Tuning an antibody Fv against FlhE

The target is the gammaproteobacterial flagellar protein FlhE: MLRRLLALALLGSLLGAAGGAPAQGAPGSWQGRAPALLVARSDQRVCSEPLPPPPLASGQRLASLAWQFSVPAGAPLRAWLCHPQQCLALPASRGRSRALGGLDAGQPLQLCFLLDAGGRPQRVADLQVLVEYR

The starting antibody Fv is: VH: QVQLKESGPGLVAPSQSLSITCTVSGFSLTKANVHWVRQPPGKGLEWLGVIHKHGDTAYNSALMSRVSISKDNSKSQVFLKMKSLQTDDTAMYYCARQNDNIFNPEEDTMYWGQGTSVTVSS VL: QAVVTQESALTTSPGETVTLTCRSSTGAITEEHFVNWVQEKPDHLFTGLIGGTDNRFPGVPARFSGSLIGDKAALTITGAQTEDEAIYFCALWTIKDYVFGGGTKLTVL

Co-folded model of the target and the binder:
Amino acid sequence: MLRRLLALALLGSLLGAAGGAPAQGAPGSWQGRAPALLVARSDQRVCSEPLPPPPLASGQRLASLAWQFSVPAGAPLRAWLCHPQQCLALPASRGRSRALGGLDAGQPLQLCFLLDAGGRPQRVADLQVLVEYR
Amino acid sequence: QVQLKESGPGLVAPSQSLSITCTVSGFSLTKANVHWVRQPPGKGLEWLGVIHKHGDTAYNSALMSRVSISKDNSKSQVFLKMKSLQTDDTAMYYCARQNDNIFNPEEDTMYWGQGTSVTVSS
Amino acid sequence: QAVVTQESALTTSPGETVTLTCRSSTGAITEEHFVNWVQEKPDHLFTGLIGGTDNRFPGVPARFSGSLIGDKAALTITGAQTEDEAIYFCALWTIKDYVFGGGTKLTVL
């Protein structure tokens, strides 16, 4: 869904050929990492430390997310990538999504996990999120 | 020019252990993930595991009791160890680099080594 | 644990369009699964074709395209060529594993 970002850049009347456009839709990205996390609860999500956005992301629109984390083999767990306004359910330990497009890219994000009932505690490591914004 | 080259024993007796070394060039092991994959004769691909750029590992759930992956960043080497080999472990064994920057799809392909043949036979 | 299923074999002719599919036992494949497509040619020559569902890697001919069709990932070859005769694997991440499909042998007659 990069069309939303391209459409915003193309639809901006401020992209007129004769003048300098405002810094609308300037592409950017930021990367967050969090310490390893012991996921030992099946009744409540366990979330990483908040991943802090850089100041330049404030007020920009989220275009896409990418994530990665490592889980040793064991009982399945469920995972989410959470913006303060909305969480995205993650089907995989590495992936990307445009599903949170349009939200404020300057908000902290968290990776959150929940053990399946009866599961053994899991140590989740290599917690990484990449954010692309406009 | 990213390159990966596997070096292994060729022939292993049943119940013994396998050690394969993947030597890499054209990239740093601190900036990429390396996967191990095998292909038994006439069959499809089986993922064995990955060592991430930061050193964390994950393994195929069906094989995790027998598989260990480690690396030496300064020597540009990744190591696969498997124990308790059986004849159905006969396969081509590959290491493959995964680019860790998925915002640049042109850089997000896996680069495969040439593979090394391992035969488990008495 | 996920089982990824592909057609075992397909036959096409030069110039025709053929679509290979990839299905997961755990449910619908979505863009979040980050599906990759890999080509195997003789002498174990593996070449990445598509990453992240639909992103064609550099140097891959434009006749190859990736998509989602219903619950499946798909690789479409538009105007198949004789050199496209190969085995094609899809692969996807799950929470714990990276899982390959069984592979599709494509014959171009």

The site is a set of FlhE strands and their adjoining loops. At the start, the heavy chain meets target A66, S70, D126 and L130, while the light chain covers target F69, L77 and much of the stretch from P91 to R98, which includes three arginines. Numbering is sequential along each chain, not a standard antibody scheme. All structures here are modelled, and every binding effect is predicted from them rather than measured.

1. My guess from the prediction is that heavy-chain H52W weakens binding relative to the starting design. This CDR-H2 histidine lies against target S70, and the larger tryptophan also reaches target V71. Heavy-chain T57 gains a backbone hydrogen bond with target A73, while light-chain T94 loses one to target S93. That exchange does not clearly explain the drop. The starting design remains the current lead.

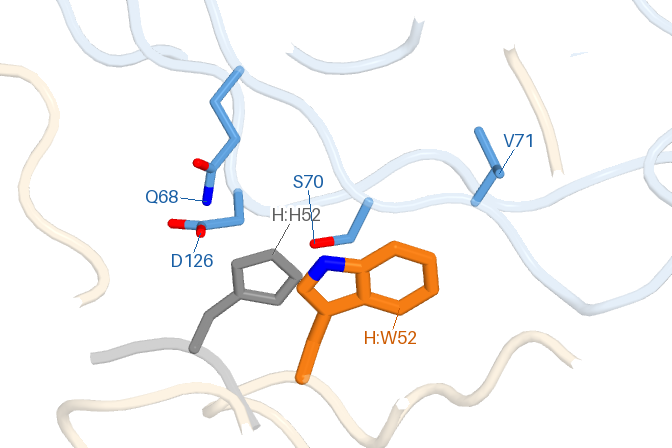
Heavy-chain H52W near target S70 and V71, with the old side chain in gray, the new one in orange and target residues in blue. Dashes in these pictures mark polar contacts in a single prediction; some don't hold up in repeat predictions, and the text doesn't count them.

2. Upon light-chain E32Q and T94S, the complex is predicted to form far less readily. In the current lead, light-chain E32 in CDR-L1 rests against target W67, P91 and S97 and hydrogen-bonds to S97. Light-chain T94 in CDR-L3 bonds to target S93 through its backbone. The variant has no reliable placement, so I cannot say whether the lost charge, the lost methyl group or both are responsible. Neither edit is kept.

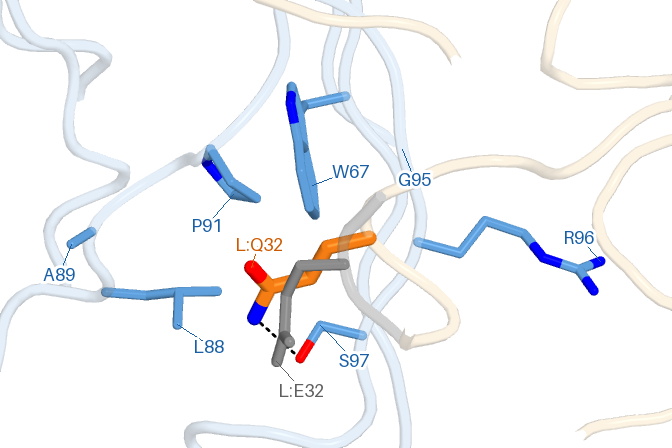
Light-chain E32Q with target W67, P91 and S97.

3. With the current lead as the baseline, light-chain N55D leaves predicted affinity about where it is. The CDR-L2 asparagine only grazes target R96, whereas aspartate forms a salt bridge with it. The charges match, but the cost of pulling water off both groups may cancel the benefit. The current lead stays.

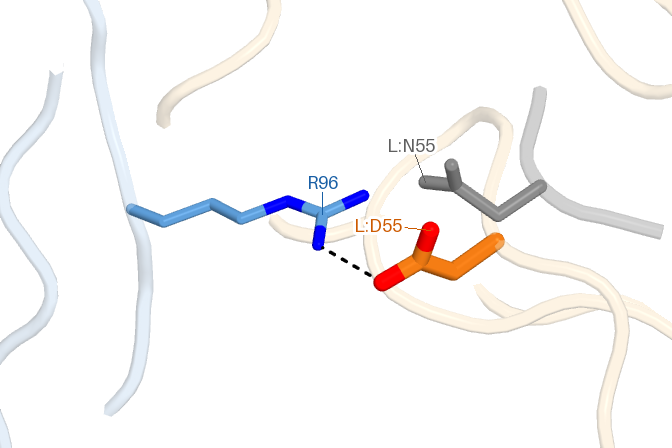
Light-chain N55D beside target R96.

4. Consider heavy-chain D100E. Relative to the current lead, predicted affinity is lowered. This CDR-H3 aspartate brushes target Q68 and Q128, and glutamate keeps only the faint contact with Q128. The charge is unchanged, so the extra length may fit poorly, though such weak contacts explain little. The edit is dropped.

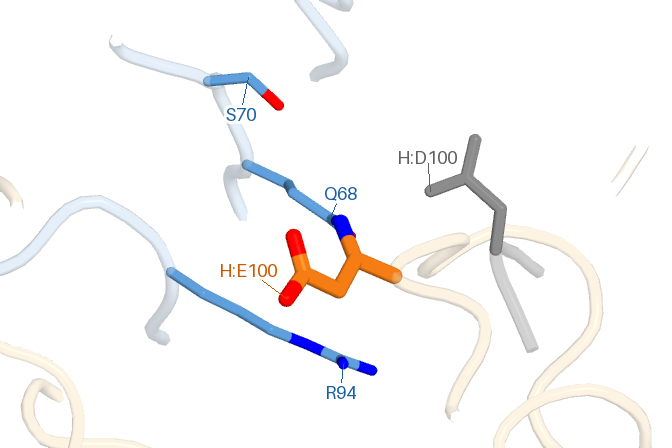
Heavy-chain D100E near target Q68, S70 and R94, with the old binder laid onto the new pose.

5. Going by the model, my guess is that light-chain I95R greatly weakens binding. The CDR-L3 isoleucine nestles among target F69, L77, P91 and A92, and with arginine no dependable pose emerges. A long, charged side chain presumably suits this hydrophobic patch badly. Isoleucine stays.

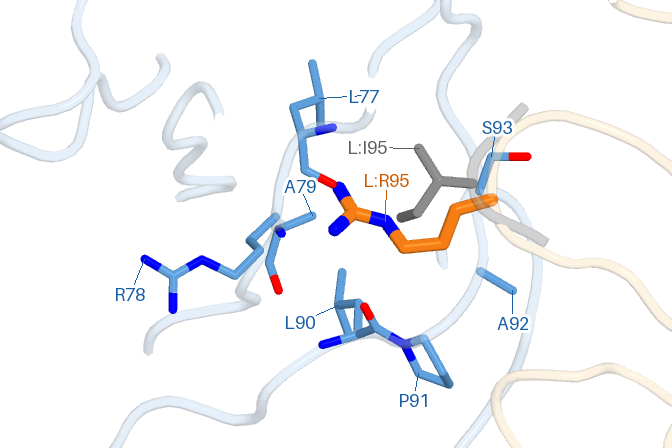
Light-chain I95R near target L77, P91 and A92, with the variant laid onto the earlier design's pose.

6. Upon heavy-chain A58N and light-chain N55D, the complex is predicted to form more readily. The CDR-H2 alanine hardly reaches target V71, but asparagine hydrogen-bonds to that residue's backbone. Light-chain D55 again pairs with target R96, and light-chain D54 now joins it. Since N55D alone makes little difference in step 3, the gain probably comes from A58N or from the combination. Both edits enter the current lead.

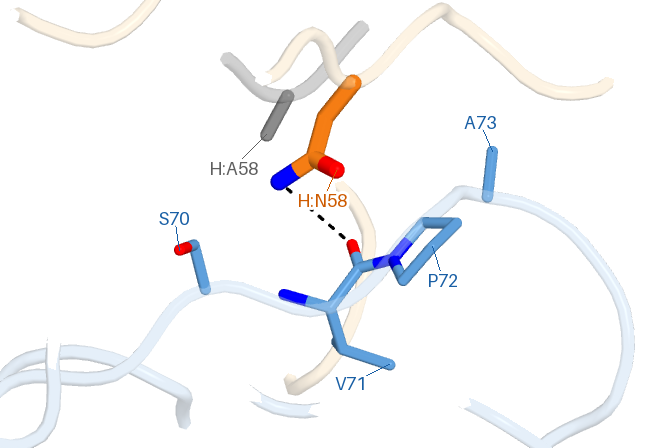
Heavy-chain A58N beside target V71, P72 and A73.

7. Against that new baseline, light-chain W93L raises predicted affinity. The CDR-L3 tryptophan leans on target R94. Leucine keeps that contact and adds target A92, and heavy-chain I102 now reaches R94 too. This outweighs some losses: light-chain F34 leaves target G95 and R96, and light-chain T94 gives up one hydrogen bond to target S93. I infer that the smaller side chain lets both chains settle around the arginine. The edit is carried forward.

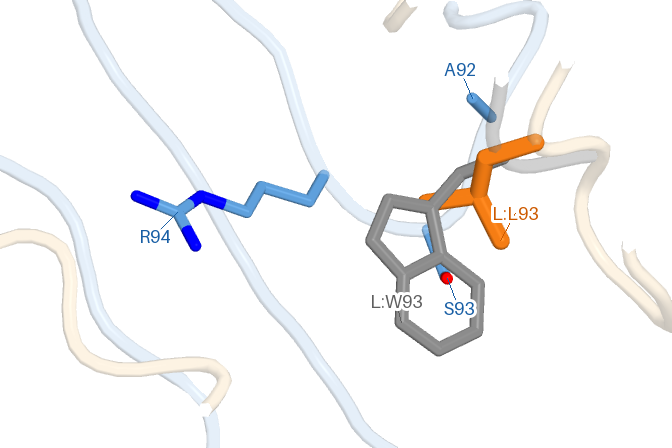
Light-chain W93L with target A92, S93 and R94.

8. Consider heavy-chain H52W together with light-chain F34Y and D97H. Predicted affinity rises far above that of the current lead. Heavy-chain H52 only skims target S70, while tryptophan covers S70 and V71 and hydrogen-bonds to the V71 backbone. Tyrosine at light-chain 34 preserves the ring's contact with target R94 and adds a hydrogen bond to it. Light-chain 97 makes no lasting target contact as either residue. Elsewhere, heavy-chain K53 gains a salt bridge with target D126, and light-chain E31 loses some packing against target R98.

No single edit can take the credit. H52W alone is unfavorable in step 1, where it lacks the V71 hydrogen bond, so its value may depend on its surroundings. All three edits join the current lead.

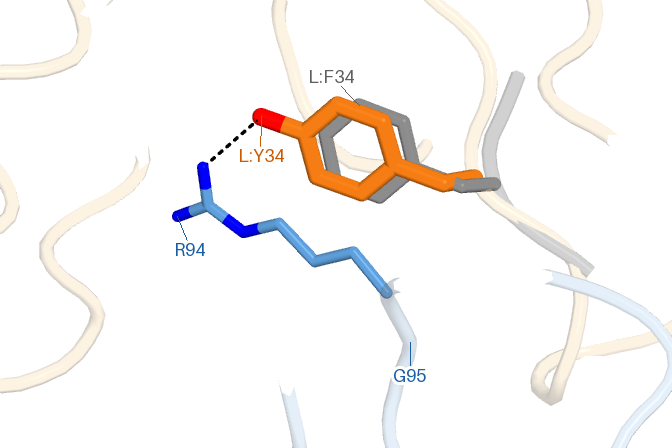
Light-chain F34Y beside target R94 and G95.

9. My reading of the prediction is that heavy-chain D100T with light-chain T94S greatly weakens binding. By now heavy-chain D100 touches target Q68, forms a salt bridge with R94 and bonds to Q128 through its backbone. Threonine makes backbone bonds to both glutamines but cannot form the salt bridge. Light-chain S94 keeps the backbone bond with target S93, yet the pose shifts and heavy-chain I102 comes off target R94. T94S also features in the large drop in step 2, which makes it suspect, but it is never tested alone. Both edits are discarded.

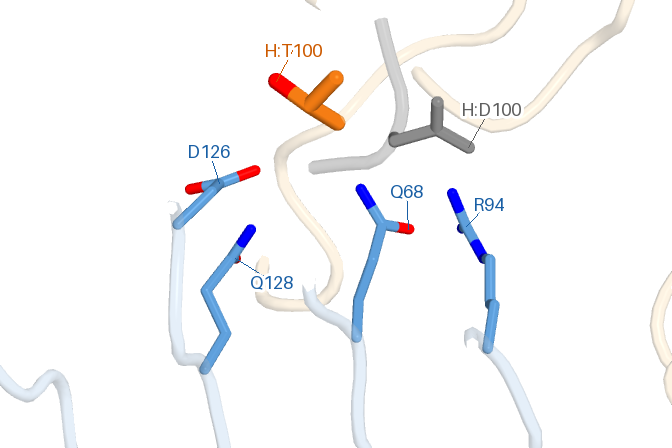
Heavy-chain D100T with target Q68, R94 and Q128.

10. Upon heavy-chain F103Q and light-chain K96I, the modelled complex forms far less readily. In the current lead, heavy-chain F103 in CDR-H3 spreads over target Q31, R33, Q128, V129 and L130. Light-chain K96 in CDR-L3 runs along target V71 and L77, hydrogen-bonding to Q122 and the backbones of P72 and A75. The variant cannot be placed with confidence. Glutamine lacks the broad nonpolar ring and isoleucine lacks the amine, so either loss could matter. Neither edit is kept.

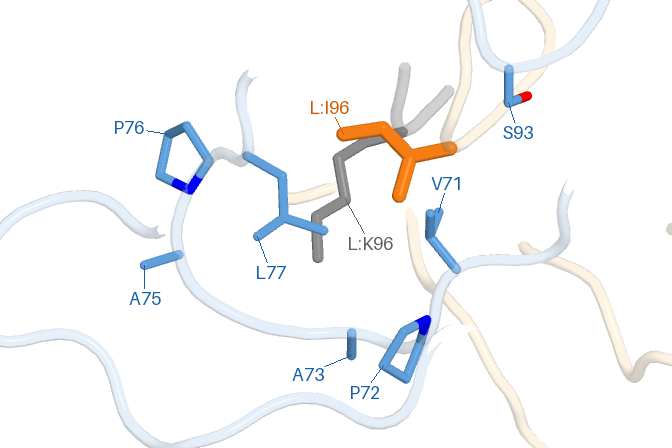
Light-chain K96I near target V71, P72, A75 and L77, with the variant laid onto the earlier design's pose.

11. With the current lead as the baseline, heavy-chain D100G keeps predicted affinity roughly level. Glycine gives up the packing with target Q68 and the salt bridge with R94 but retains the backbone bond to Q128. Neighbors may compensate, as heavy-chain N99 gains a backbone bond to target Q68, and light-chain Y34 and L93 reach target G95 and A92, respectively. The salt bridge therefore looks dispensable, and its loss alone is unlikely to explain step 9. Aspartate stays.

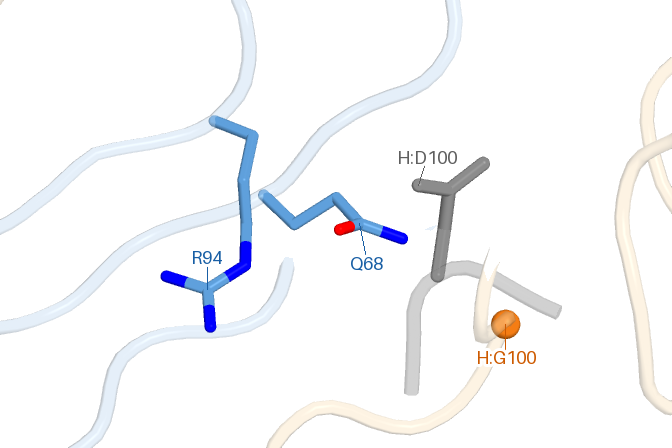
Heavy-chain D100G near target Q68 and R94.

12. Consider heavy-chain P105L with light-chain Y34F. The computed affinity falls below that of the current lead. Position 105 in CDR-H3 has no persistent target contact either way. Phenylalanine still lies against target R94 but cannot hydrogen-bond to it, and heavy-chain W52 loses its bond to the target V71 backbone while picking up contact with P72. This fits a useful role for the tyrosine hydroxyl, though removing proline could also loosen CDR-H3. The pair is dropped.

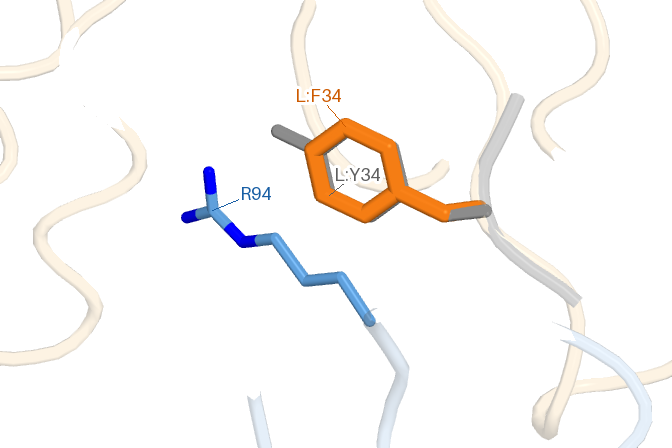
Light-chain Y34F beside target R94.

13. My guess, again from the model, is that heavy-chain K53S and N58S with light-chain Y34W weaken binding. Serine at heavy-chain 53 loses the salt bridge to target D126. Heavy-chain N58, which now lies against target P72 and A73, gives way to a serine that touches P72 and bonds to the V71 and A73 backbones. Light-chain W34 covers target R94 and G95 but loses tyrosine's hydrogen bond. The bond from heavy-chain W52 to target V71 and the salt bridge from heavy-chain D100 to target R94 also disappear. The losses seem to outweigh the gains, without singling out one edit. The current lead is unchanged.

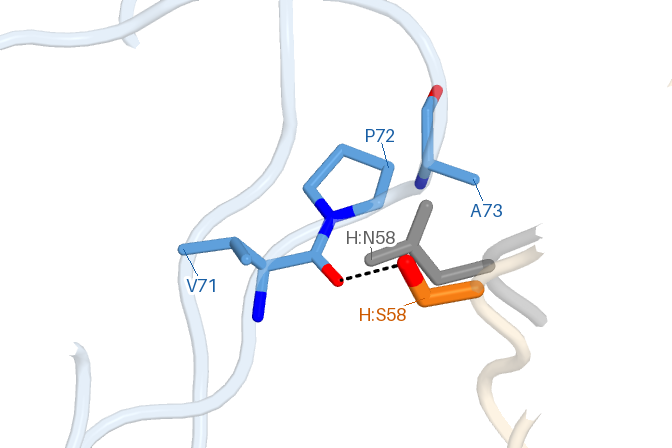
Heavy-chain N58S with target V71, P72 and A73.

14. Upon heavy-chain T57L, N58L and D108E, the complex is expected to form far less readily. Leucine at 57 keeps the backbone bond with target A73, and glutamate at 108 keeps the salt bridge with target R94. Leucine at 58 holds target A73 but loses P72. Heavy-chain W52, H54 and D100 also lose packing with target V71, A125 and Q68, respectively. Two leucines may unsettle CDR-H2, but these modest changes do not fully account for so large a drop. None of the edits is kept.

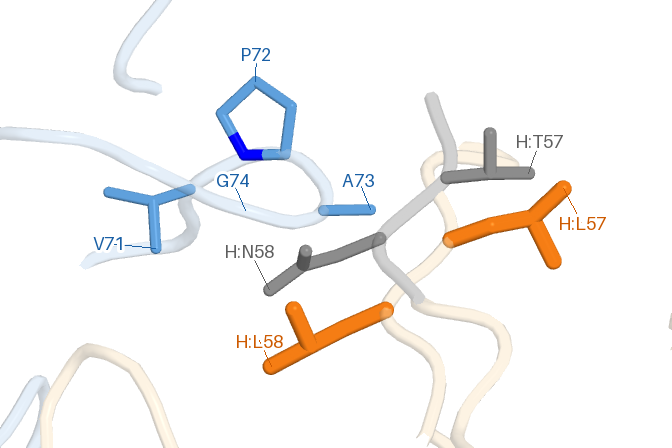
Heavy-chain N58L and T57L along target V71, P72, A73 and G74.

The best design overall comes from step 8 and is predicted to bind far better than the start, with a confidently modelled interface. It carries heavy-chain H52W and A58N and light-chain F34Y, N55D, W93L and D97H.

Its sequence is: VH: QVQLKESGPGLVAPSQSLSITCTVSGFSLTKANVHWVRQPPGKGLEWLGVIWKHGDTNYNSALMSRVSISKDNSKSQVFLKMKSLQTDDTAMYYCARQNDNIFNPEEDTMYWGQGTSVTVSS VL: QAVVTQESALTTSPGETVTLTCRSSTGAITEEHYVNWVQEKPDHLFTGLIGGTDDRFPGVPARFSGSLIGDKAALTITGAQTEDEAIYFCALLTIKHYVFGGGTKLTVL

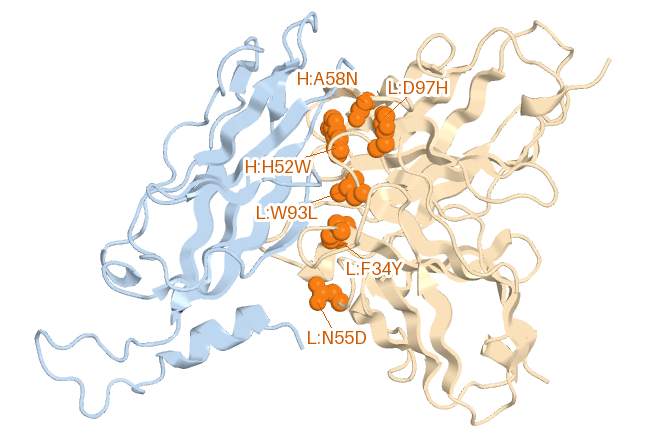
The whole final complex, with the target in pale blue, the binder in pale orange and the side chains that differ from the start as orange spheres.

For this target, the predictions favor hydrophobic anchors ringed by polar contacts. Light-chain I95 fills the patch at target F69 and L77, and heavy-chain I102 and F103 cover the strand around target V129 and L130. Target R94 is best served by leucine rather than tryptophan at light-chain 93, and probably by tyrosine at light-chain 34. Acids suit the target's arginines, with light-chain E31 at R98, light-chain D54 and D55 at R96 and heavy-chain D108 at R94, though an extra salt bridge need not help. The target loop from V71 to A75 offers backbone hydrogen bonds to heavy-chain W52 and T57 and light-chain K96, with heavy-chain N58 alongside. The tryptophan is favored only in combination with other edits.

The predictions argue against arginine at light-chain 95 and glutamate at heavy-chain 100. On weaker evidence from grouped edits, they also favor keeping light-chain E32, T94 and K96 and heavy-chain K53 and F103, and avoiding paired leucines at heavy-chain 57 and 58.